The target is Immunity protein 50 from Actinacidiphila, or possibly one domain of it.

Target sequence: MDGSDWLRLMDSSEALARLYTRPPDLASFDLFSVHIDERDTSLTLGFALDSLPERPPREWTEKGLNAFEFFLTFEGISHLRIDGWYGSRADSVTLTTGAPGEIRTEIRGDGFSASWDARRARVLRIRAYLAARHE

The binder is a 120-residue nanobody, starting from: QVQLQESGGGSVQAGGSLRLSCVASGSTSSILATDWYRQAPGKQRELVAGISDNGRTIYGDFVKGRFTISRDNAKNTVYLQMDSLKPEDTAVYYCAALTVKSTYDGPDYWGHGTQVTVSS

Computed backbone of the complex, before any changes:
């Protein structure tokens, strides 16, 4: 596995993978949501970008859409740590292979970090929309 | 498991206002985002607005500042305030929820819809 290709660690990734020749660093997206579901033992990250991906589906450009979002869901969460939480924006989001059958995720920001292990990660929702512009 | 119930639809003259409500019940803590979609006869369903669990909002291109999505967490209710309504806004409006169990295809829970009719 190419250690720099975080999509290879994700289930259900084909629709997101089509959008790029090589997926960009996750930190290049706006991490707008972190959702922890204790009952489901899951953690979901919401990412957005106010521009289209490299290879947008034809219907997105035909409709004049200019932004998109997707969610990544991590299941079977363990070893969750959050340090220095201020709600700061992430400077890096890194997924690596952990112990056998596990995916290690690390987020770092200015004075903030979080990390966890997951048994499975998958792409959740991808959609495009028109972000408002005043220009 | 999530159930969604829309209300607030009806008929109004062009330039008028309506407020749609979507009440969620069941496993509501699993909701990541709640959206409004609409579908007019012979047209594809299209996104009107969405609100995520952290309060981030998005709007469809045709909204142009005329609609506002908001949430009252105490009532498990998402609202769509629709102002300056046009005949082109005539459609069935659906509430939809994305949950931690959803797939990449989009929302996995839908309401039954509420009709909005705007006469000229």
């Amino acid at each position: 596995m190419d250690g720099s290709d975080w999509l290879r660690l994700m289930d259900s990734s084909e629709a997101l993978a089509r959008l790029y020749t090589r997926p960009p660093d996750l930190a290049s997206f706006d991490l707008f949501s972190v959702h922890i579901d204790e009952r489901d033992t899951s953690l979901t990250l919401g990412f957005a970008l106010d521009s289209l991906p490299e290879r947008p589906p034809r219907e997105w450009t035909e409709k004049g859409l200019n932004a998109f979002e997707f969610f990544l869901t991590f299941e079977g969460i363990s070893h969750l740590r959050i340090d220095g939480w201020y709600g700061s924006r992430a400077d890096s989001v890194t997924l690596t292979t952990g112990a056998p059958g596990e995916i290690r995720t690390e987020i770092r920001g200015d004075g903030f970090s979080a990390s966890w292990d997951a048994r499975r990660a998958r792409v959740l929702r991808i959609r495009a929309y028109l972000a408002a512009r005043h220009e | 498991q999530v159930q969604l119930q829309e209300s607030g639809g009806g008929s109004v003259q062009a330039g008028g206002s309506l407020r749609l409500s979507c009440v969620a019940s069941g496993s509501t803590s699993s909701i990541l985002a709640t959206d409004w979609y609409r579908q007019a006869p012979g047209k594809q369903r299209e996104l009107v607005a969405g609100i995520s669990d952290n309060g981030r909002t998005i709007y469809g291109d045709f909204v142009k500042g005329r609609f506002t999505i908001s949430r009252d967490n105490a009532k498990n209710t998402v609202y769509l305030q629709m102002d300056s309504l046009k005949p082109e806004d005539t459609a069935v409006y659906y509430c939809a929820a994305l949950t931690v169990k959803s797939t990449y295809d989009g929302p996995d829970y839908w309401g039954h819809g509420t009709q909005v009719t705007v006469s000229s």

The site lies mostly on the target's beta strands, with aromatic residues (Phe32, His35, Phe71, Tyr129), an acidic patch (Asp37, Asp40) and a basic stretch (Arg122, Arg125, Arg127). Numbering is sequential along each chain and follows no antibody scheme. All structures and outcomes here are computed predictions, untested by experiment.

## Step 1: S52N, R56K, L98P

In CDR2, Ser52 grazes target Phe32, while Arg56 lies against it, forms a salt bridge with target Glu69 and hydrogen-bonds to target Tyr129. Leu98 in CDR3 rests on target Phe71 and Arg125. What does replacing all three do?

Result: The combination is predicted to be strongly deleterious, with no reliable binding pose. Lysine may not reproduce arginine's network, and proline may distort CDR3, but their effects cannot be separated.

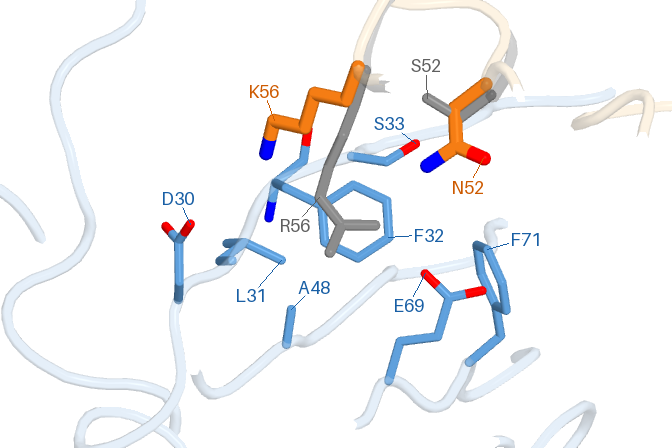
R56K and S52N overlaid on the parent's pose, with old side chains gray, new ones orange and target residues, including Phe32 and Glu69, blue. The close-ups each come from a single predicted structure, whose polar contacts are dashed; the text counts only contacts that most of the models share.

## Step 2: I58M, L98D, K101D

Ile58 in CDR2 contacts target Arg127 and Tyr129. In CDR3, Leu98 covers target Phe71 and Lys101 pairs with target Asp40. How do a methionine and two aspartates fare?

Result: A strongly deleterious effect is predicted, and the binder cannot be confidently placed. Lost hydrophobic contact and a charge reversal beside target Asp40 are plausible causes.

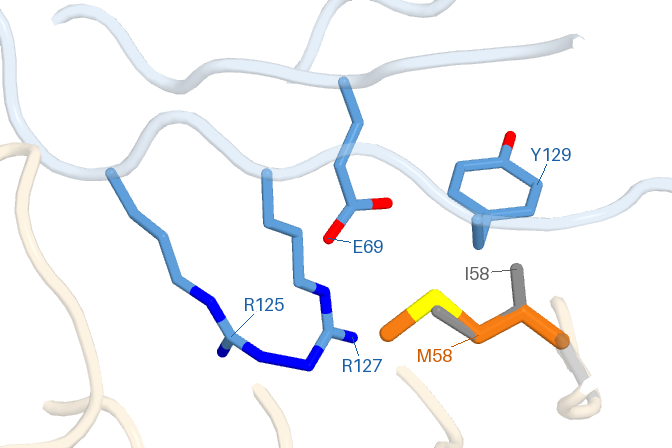
I58M overlaid on the parent's pose, near target Arg127 and Tyr129.

## Step 3: Y59I, L98D, D105Q

Tyr59 in CDR2 brushes target Leu130, and Asp105 in CDR3 has no steady partner. What if both change while binder Leu98, against target Phe71 and Arg125, becomes acidic?

Result: This is predicted to be deleterious. Binder Asp98 forms salt bridges with target Arg125 and Arg127 but leaves Phe71. Binder Leu32, Tyr37 and Arg56 gain contacts with target Phe71, Arg125 and Asp50, respectively. These gains may not repay the cost of burying a charge, though the other mutations could contribute.

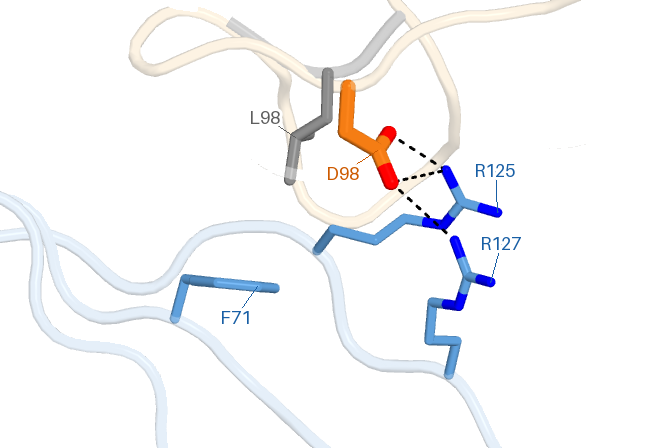
L98D with target Phe71, Arg125 and Arg127.

## Step 4: D105W

Asp105 in CDR3 makes no lasting contact with the target. What does a large aromatic side chain do here?

Result: The prediction is deleterious. The tryptophan only skims target Ser12, so it probably adds hydrophobic bulk with little to bury it against.

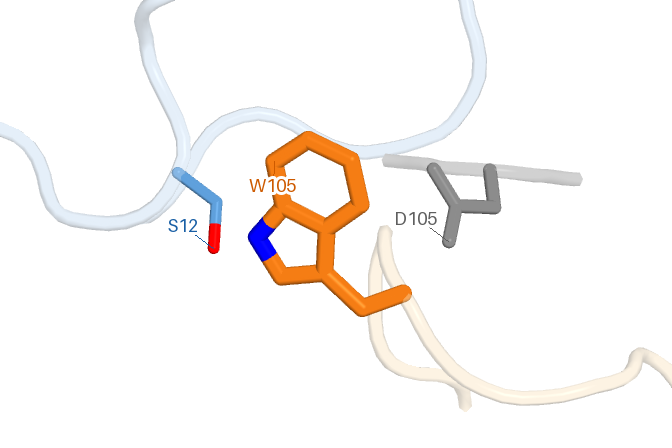
D105W near target Ser12, with the parent overlaid on the new pose.

## Step 5: A33D

Ala33 in CDR1 also lacks a steady target contact. Does a negative charge here matter?

Result: It is predicted to be neutral, and the parent sequence stays. The aspartate touches target Phe71 and pairs with target Arg125 and Arg127, but repulsion from nearby target Glu69 may cancel the gain.

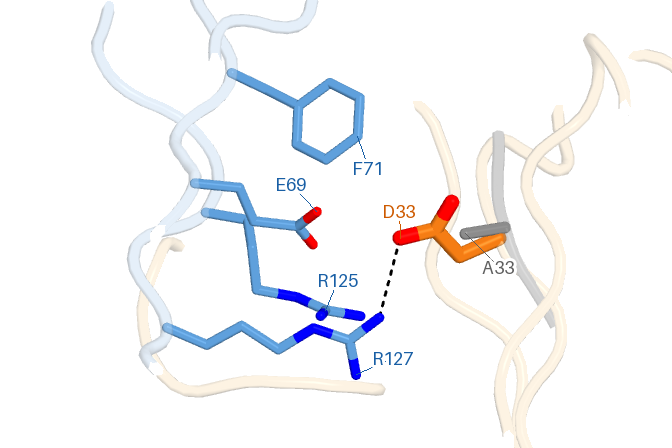
A33D among target Glu69, Phe71, Arg125 and Arg127.

## Step 6: L32H, L98D, T103D

Leu32 in CDR1 sits against target His35 and Thr44. In CDR3, Leu98 meets target Phe71 and Arg125, while Thr103 lightly touches the basic stretch. How do more polar residues compare?

Result: Together they are predicted to be strongly deleterious, leaving no dependable pose. Removing two leucines probably strips away useful nonpolar surface.

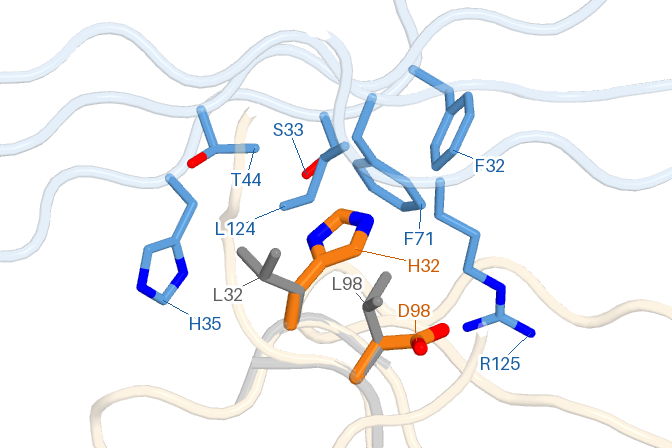
L32H and L98D overlaid on the parent's pose, near target His35, Phe71 and Arg125.

## Step 7: L32M, G50R, V100W

Binder Leu32 contacts target His35 and Thr44, and Gly50 in CDR2 just reaches target Arg127. Val100 in CDR3 lies on the acidic patch, its backbone hydrogen-bonded to target Arg122. What follows from longer side chains?

Result: The set is predicted to be strongly deleterious, and its placement is uncertain. Crowding by tryptophan or repulsion between the new arginine and target Arg127 could be responsible.

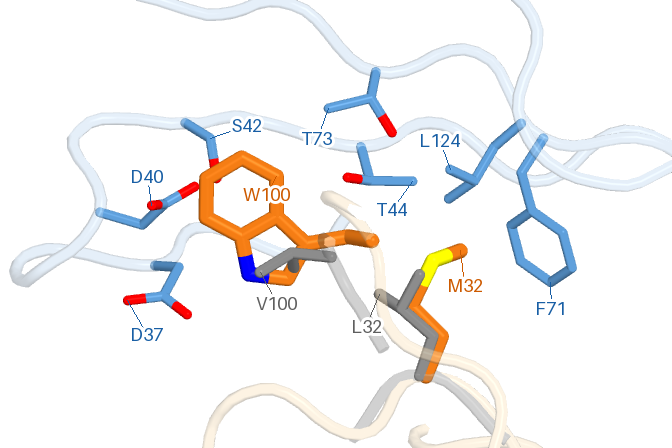
V100W and L32M overlaid on the parent's pose, near target Asp37, Asp40 and Thr44.

## Step 8: V100L, T103P, P107G

Within CDR3, Val100 meets the acidic patch, Thr103 grazes the basic stretch and Pro107 leans on target Arg125. How does the loop respond to these mutations?

Result: They are predicted to be strongly deleterious, and no convincing pose emerges. Adding one proline and swapping another for flexible glycine may reshape the loop.

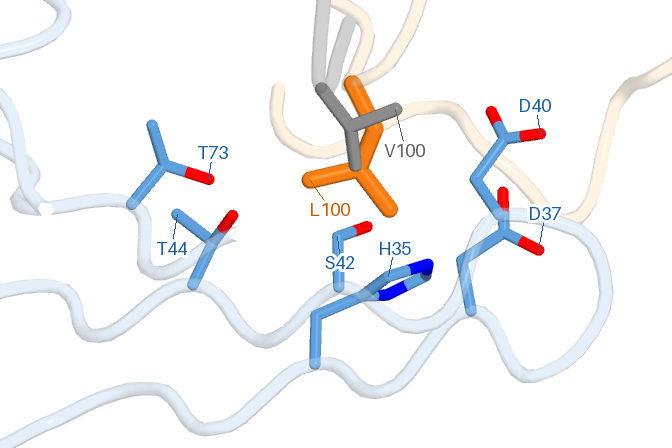
V100L with target His35, Asp37 and Asp40.

## Step 9: I31L, I58D, S102F

Ile31 in CDR1 brushes target His35, Ile58 in CDR2 rests on target Arg127 and Tyr129, and the backbone of Ser102 in CDR3 hydrogen-bonds to target Arg122. What comes of changing all three loops?

Result: The predicted effect is strongly deleterious, without a trustworthy pose. One possibility is that aspartate cannot replace isoleucine's nonpolar contact with target Tyr129.

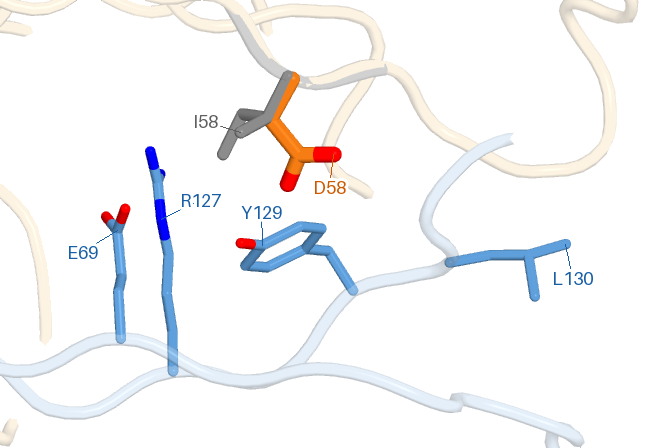
I58D overlaid on the parent's pose, beside target Arg127 and Tyr129.

## Step 10: S30P

Ser30 in CDR1 makes only glancing contact with target His35 and Asp37. What happens with proline?

Result: This single mutation is predicted to be strongly deleterious, with no settled pose. Proline removes a hydroxyl and a backbone NH and restricts the chain, which may bend CDR1 unfavorably.

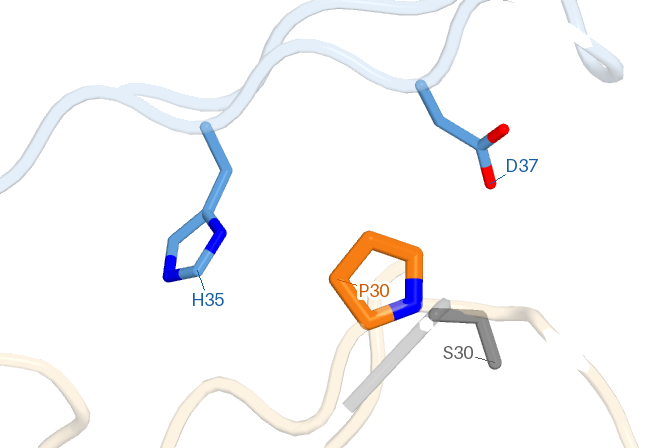
S30P beside target His35 and Asp37.

## Step 11: S30D

How does aspartate do in place of the same binder serine, close to target His35 and Asp37?

Result: It is predicted to be deleterious. The new carboxylate lies near target Asp37 and Asp40, making charge repulsion the likely reason.

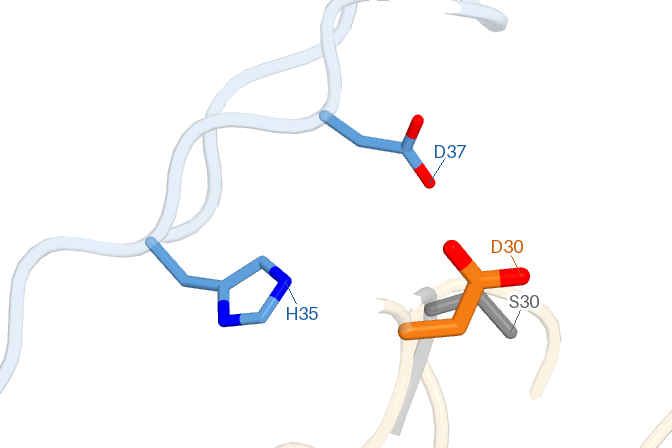
S30D beside target His35 and Asp37.

## Step 12: V100P

Binder Val100 touches target Asp37 and Asp40, and its backbone hydrogen-bonds to target Arg122. What does proline do at this CDR3 position?

Result: V100P is predicted to be beneficial and enters the parent sequence. The backbone bond survives, while the position's contact with the acidic patch goes. Binder Ser30 gains a hydrogen bond to target Asp37, and binder Asp53 loses one to target His35. Proline may hold CDR3 in a suitable shape without adding bulk.

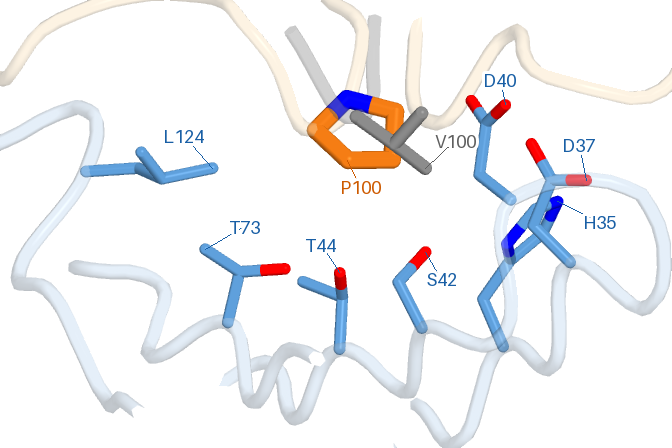
V100P with target Asp37, Asp40 and Leu124.

## Step 13: G50D, R56K, L98Y

Binder Gly50 grazes target Arg127, binder Arg56 engages target Phe32, Glu69 and Tyr129, and binder Leu98 lies on target Phe71 and Arg125. How do their replacements compare with the new parent sequence?

Result: They are predicted to be strongly deleterious. Binder Asp50 pairs with target Arg125, and binder Tyr98 contacts target Leu124 and Arg125, hydrogen-bonding to the latter's backbone. However, the tyrosine leaves target Phe71 to binder Leu32, the lysine keeps only a contact with target Tyr129, and both hydrogen-bond changes from step 12 reverse. The losses apparently outweigh the gains.

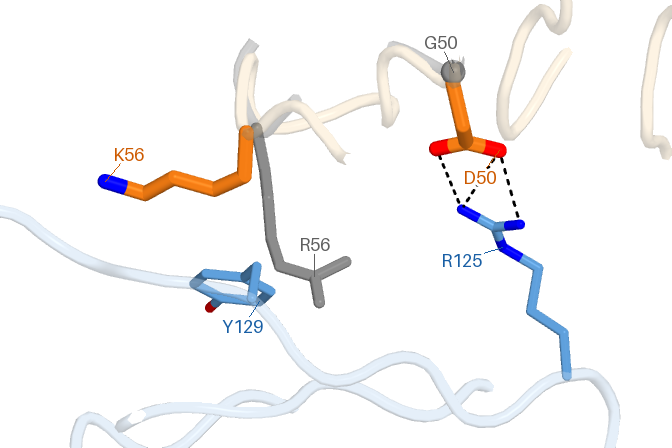
R56K and G50D near target Arg125 and Tyr129, with the parent overlaid on the new pose.

## Step 14: T28V, S29D, N54S

In CDR1, Thr28 has no steady partner and Ser29 hydrogen-bonds through its backbone to target His35. Asn54 in CDR2 hydrogen-bonds to the backbone of target Phe32. What is the effect of changing them together?

Result: The prediction is beneficial, and all three mutations join V100P in the parent sequence. Both hydrogen bonds persist and the valine finds no steady partner, so the contacts do not explain the gain.

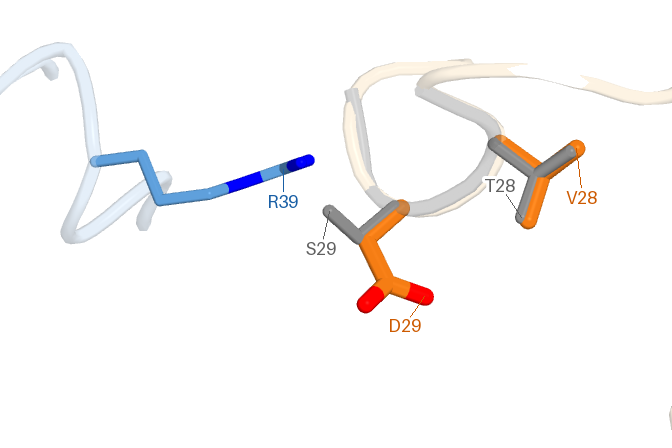
S29D and T28V with target Arg39.

## Step 15: S52R, D53Q, S102I

In CDR2, Ser52 skims target Phe32 and Asp53 hydrogen-bonds to target Ser33. The backbone of binder Ser102 bonds to target Arg122. How do larger residues fare?

Result: A strongly deleterious outcome is predicted, with no reliable pose. The longer CDR2 side chains may crowd the target strand and disrupt the bond to its Ser33.

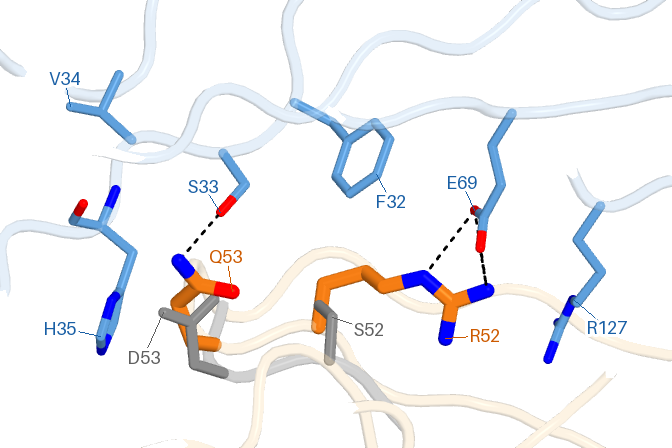
D53Q and S52R near target Phe32, Ser33 and His35.

## Step 16: S30R, L32Y, D35E

In CDR1, Ser30 hydrogen-bonds to target Asp37, Leu32 rests on target His35 and Thr44, and Asp35 pairs with target Arg125 and Arg127. What does rebuilding these contacts do?

Result: It is predicted to be strongly deleterious, and the binder's position is unresolved. The charges look complementary, so the added size may be the problem.

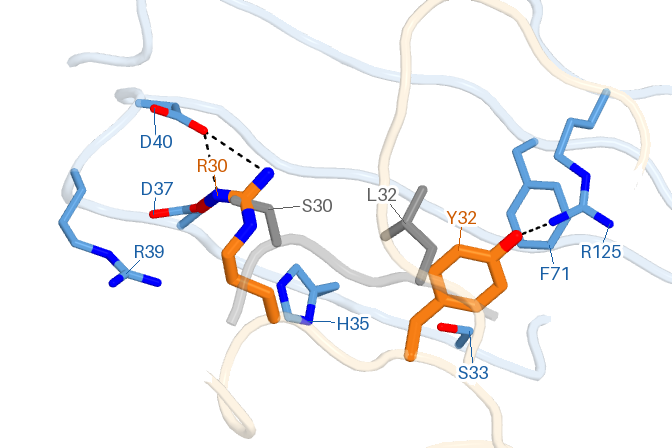
S30R and L32Y with target His35, Asp37 and Phe71.

## Step 17: Y104L

Tyr104 in CDR3 now lies against target Ala15 and Ile126, sharing a backbone-to-backbone hydrogen bond with the latter. Does a switch to leucine matter?

Result: The switch is predicted to be neutral and is not kept. Leucine contacts target Ser12 and Val123 through Ile126, and its backbone bond moves to target Leu124. Binder Thr103 loses its backbone bond with target Arg125, a loss the broader packing may offset.

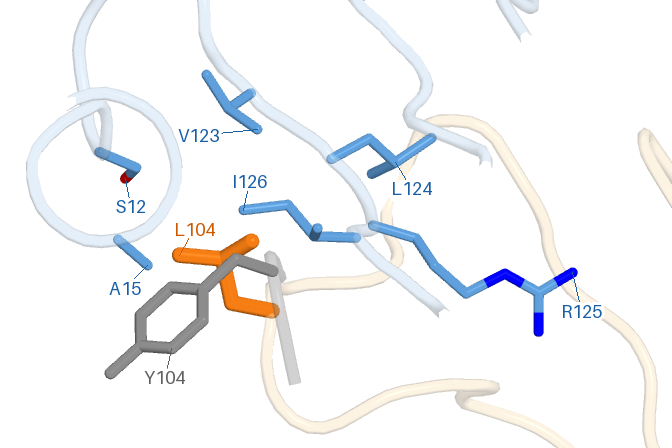
Y104L with target Ser12, Ala15, Leu124 and Ile126.

## What the target wants

The best design carries T28V, S29D, N54S and V100P. Together they are predicted to be strongly beneficial relative to the start, with moderate confidence in the modelled interface.

Final sequence: QVQLQESGGGSVQAGGSLRLSCVASGSVDSILATDWYRQAPGKQRELVAGISDSGRTIYGDFVKGRFTISRDNAKNTVYLQMDSLKPEDTAVYYCAALTPKSTYDGPDYWGHGTQVTVSS

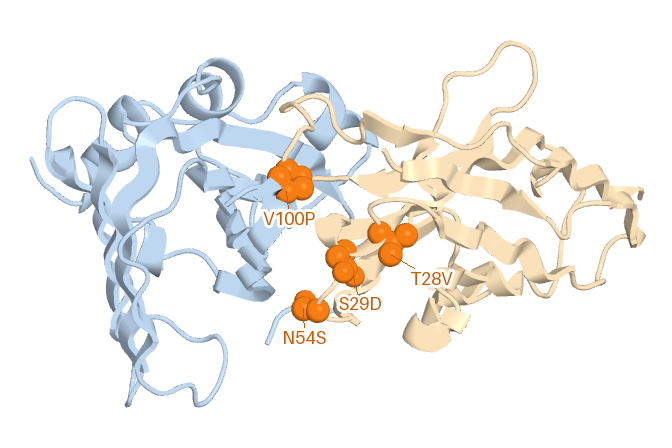
The final complex, with the target pale blue, the binder pale orange and side chains that differ from the start as orange spheres.

The predictions favor a binder that combines nonpolar packing with well-placed charges. Binder Leu32, Ile58 and Leu98 cover target His35, Tyr129 and Phe71, respectively. Binder Asp35 pairs with target Arg125 and Arg127, while binder Arg56 links target Phe32, Glu69 and Tyr129. Every variant altering these positions fares worse, though always with other mutations present. From the framework, Tyr37 and Leu47 meet target Arg127, and Asp61 meets target Leu130.

Small polar side chains at binder positions 30, 53 and 54 supply hydrogen bonds. In CDR3, the predictions favor proline at 100 and a backbone that bonds along target Arg122 to Ile126, with either tyrosine or leucine at binder position 104.

They disfavor proline or aspartate at binder position 30, tryptophan at 105, and enlarging several interface residues at once. Extra salt bridges to the target's arginines bring no net predicted gain in any variant that forms them.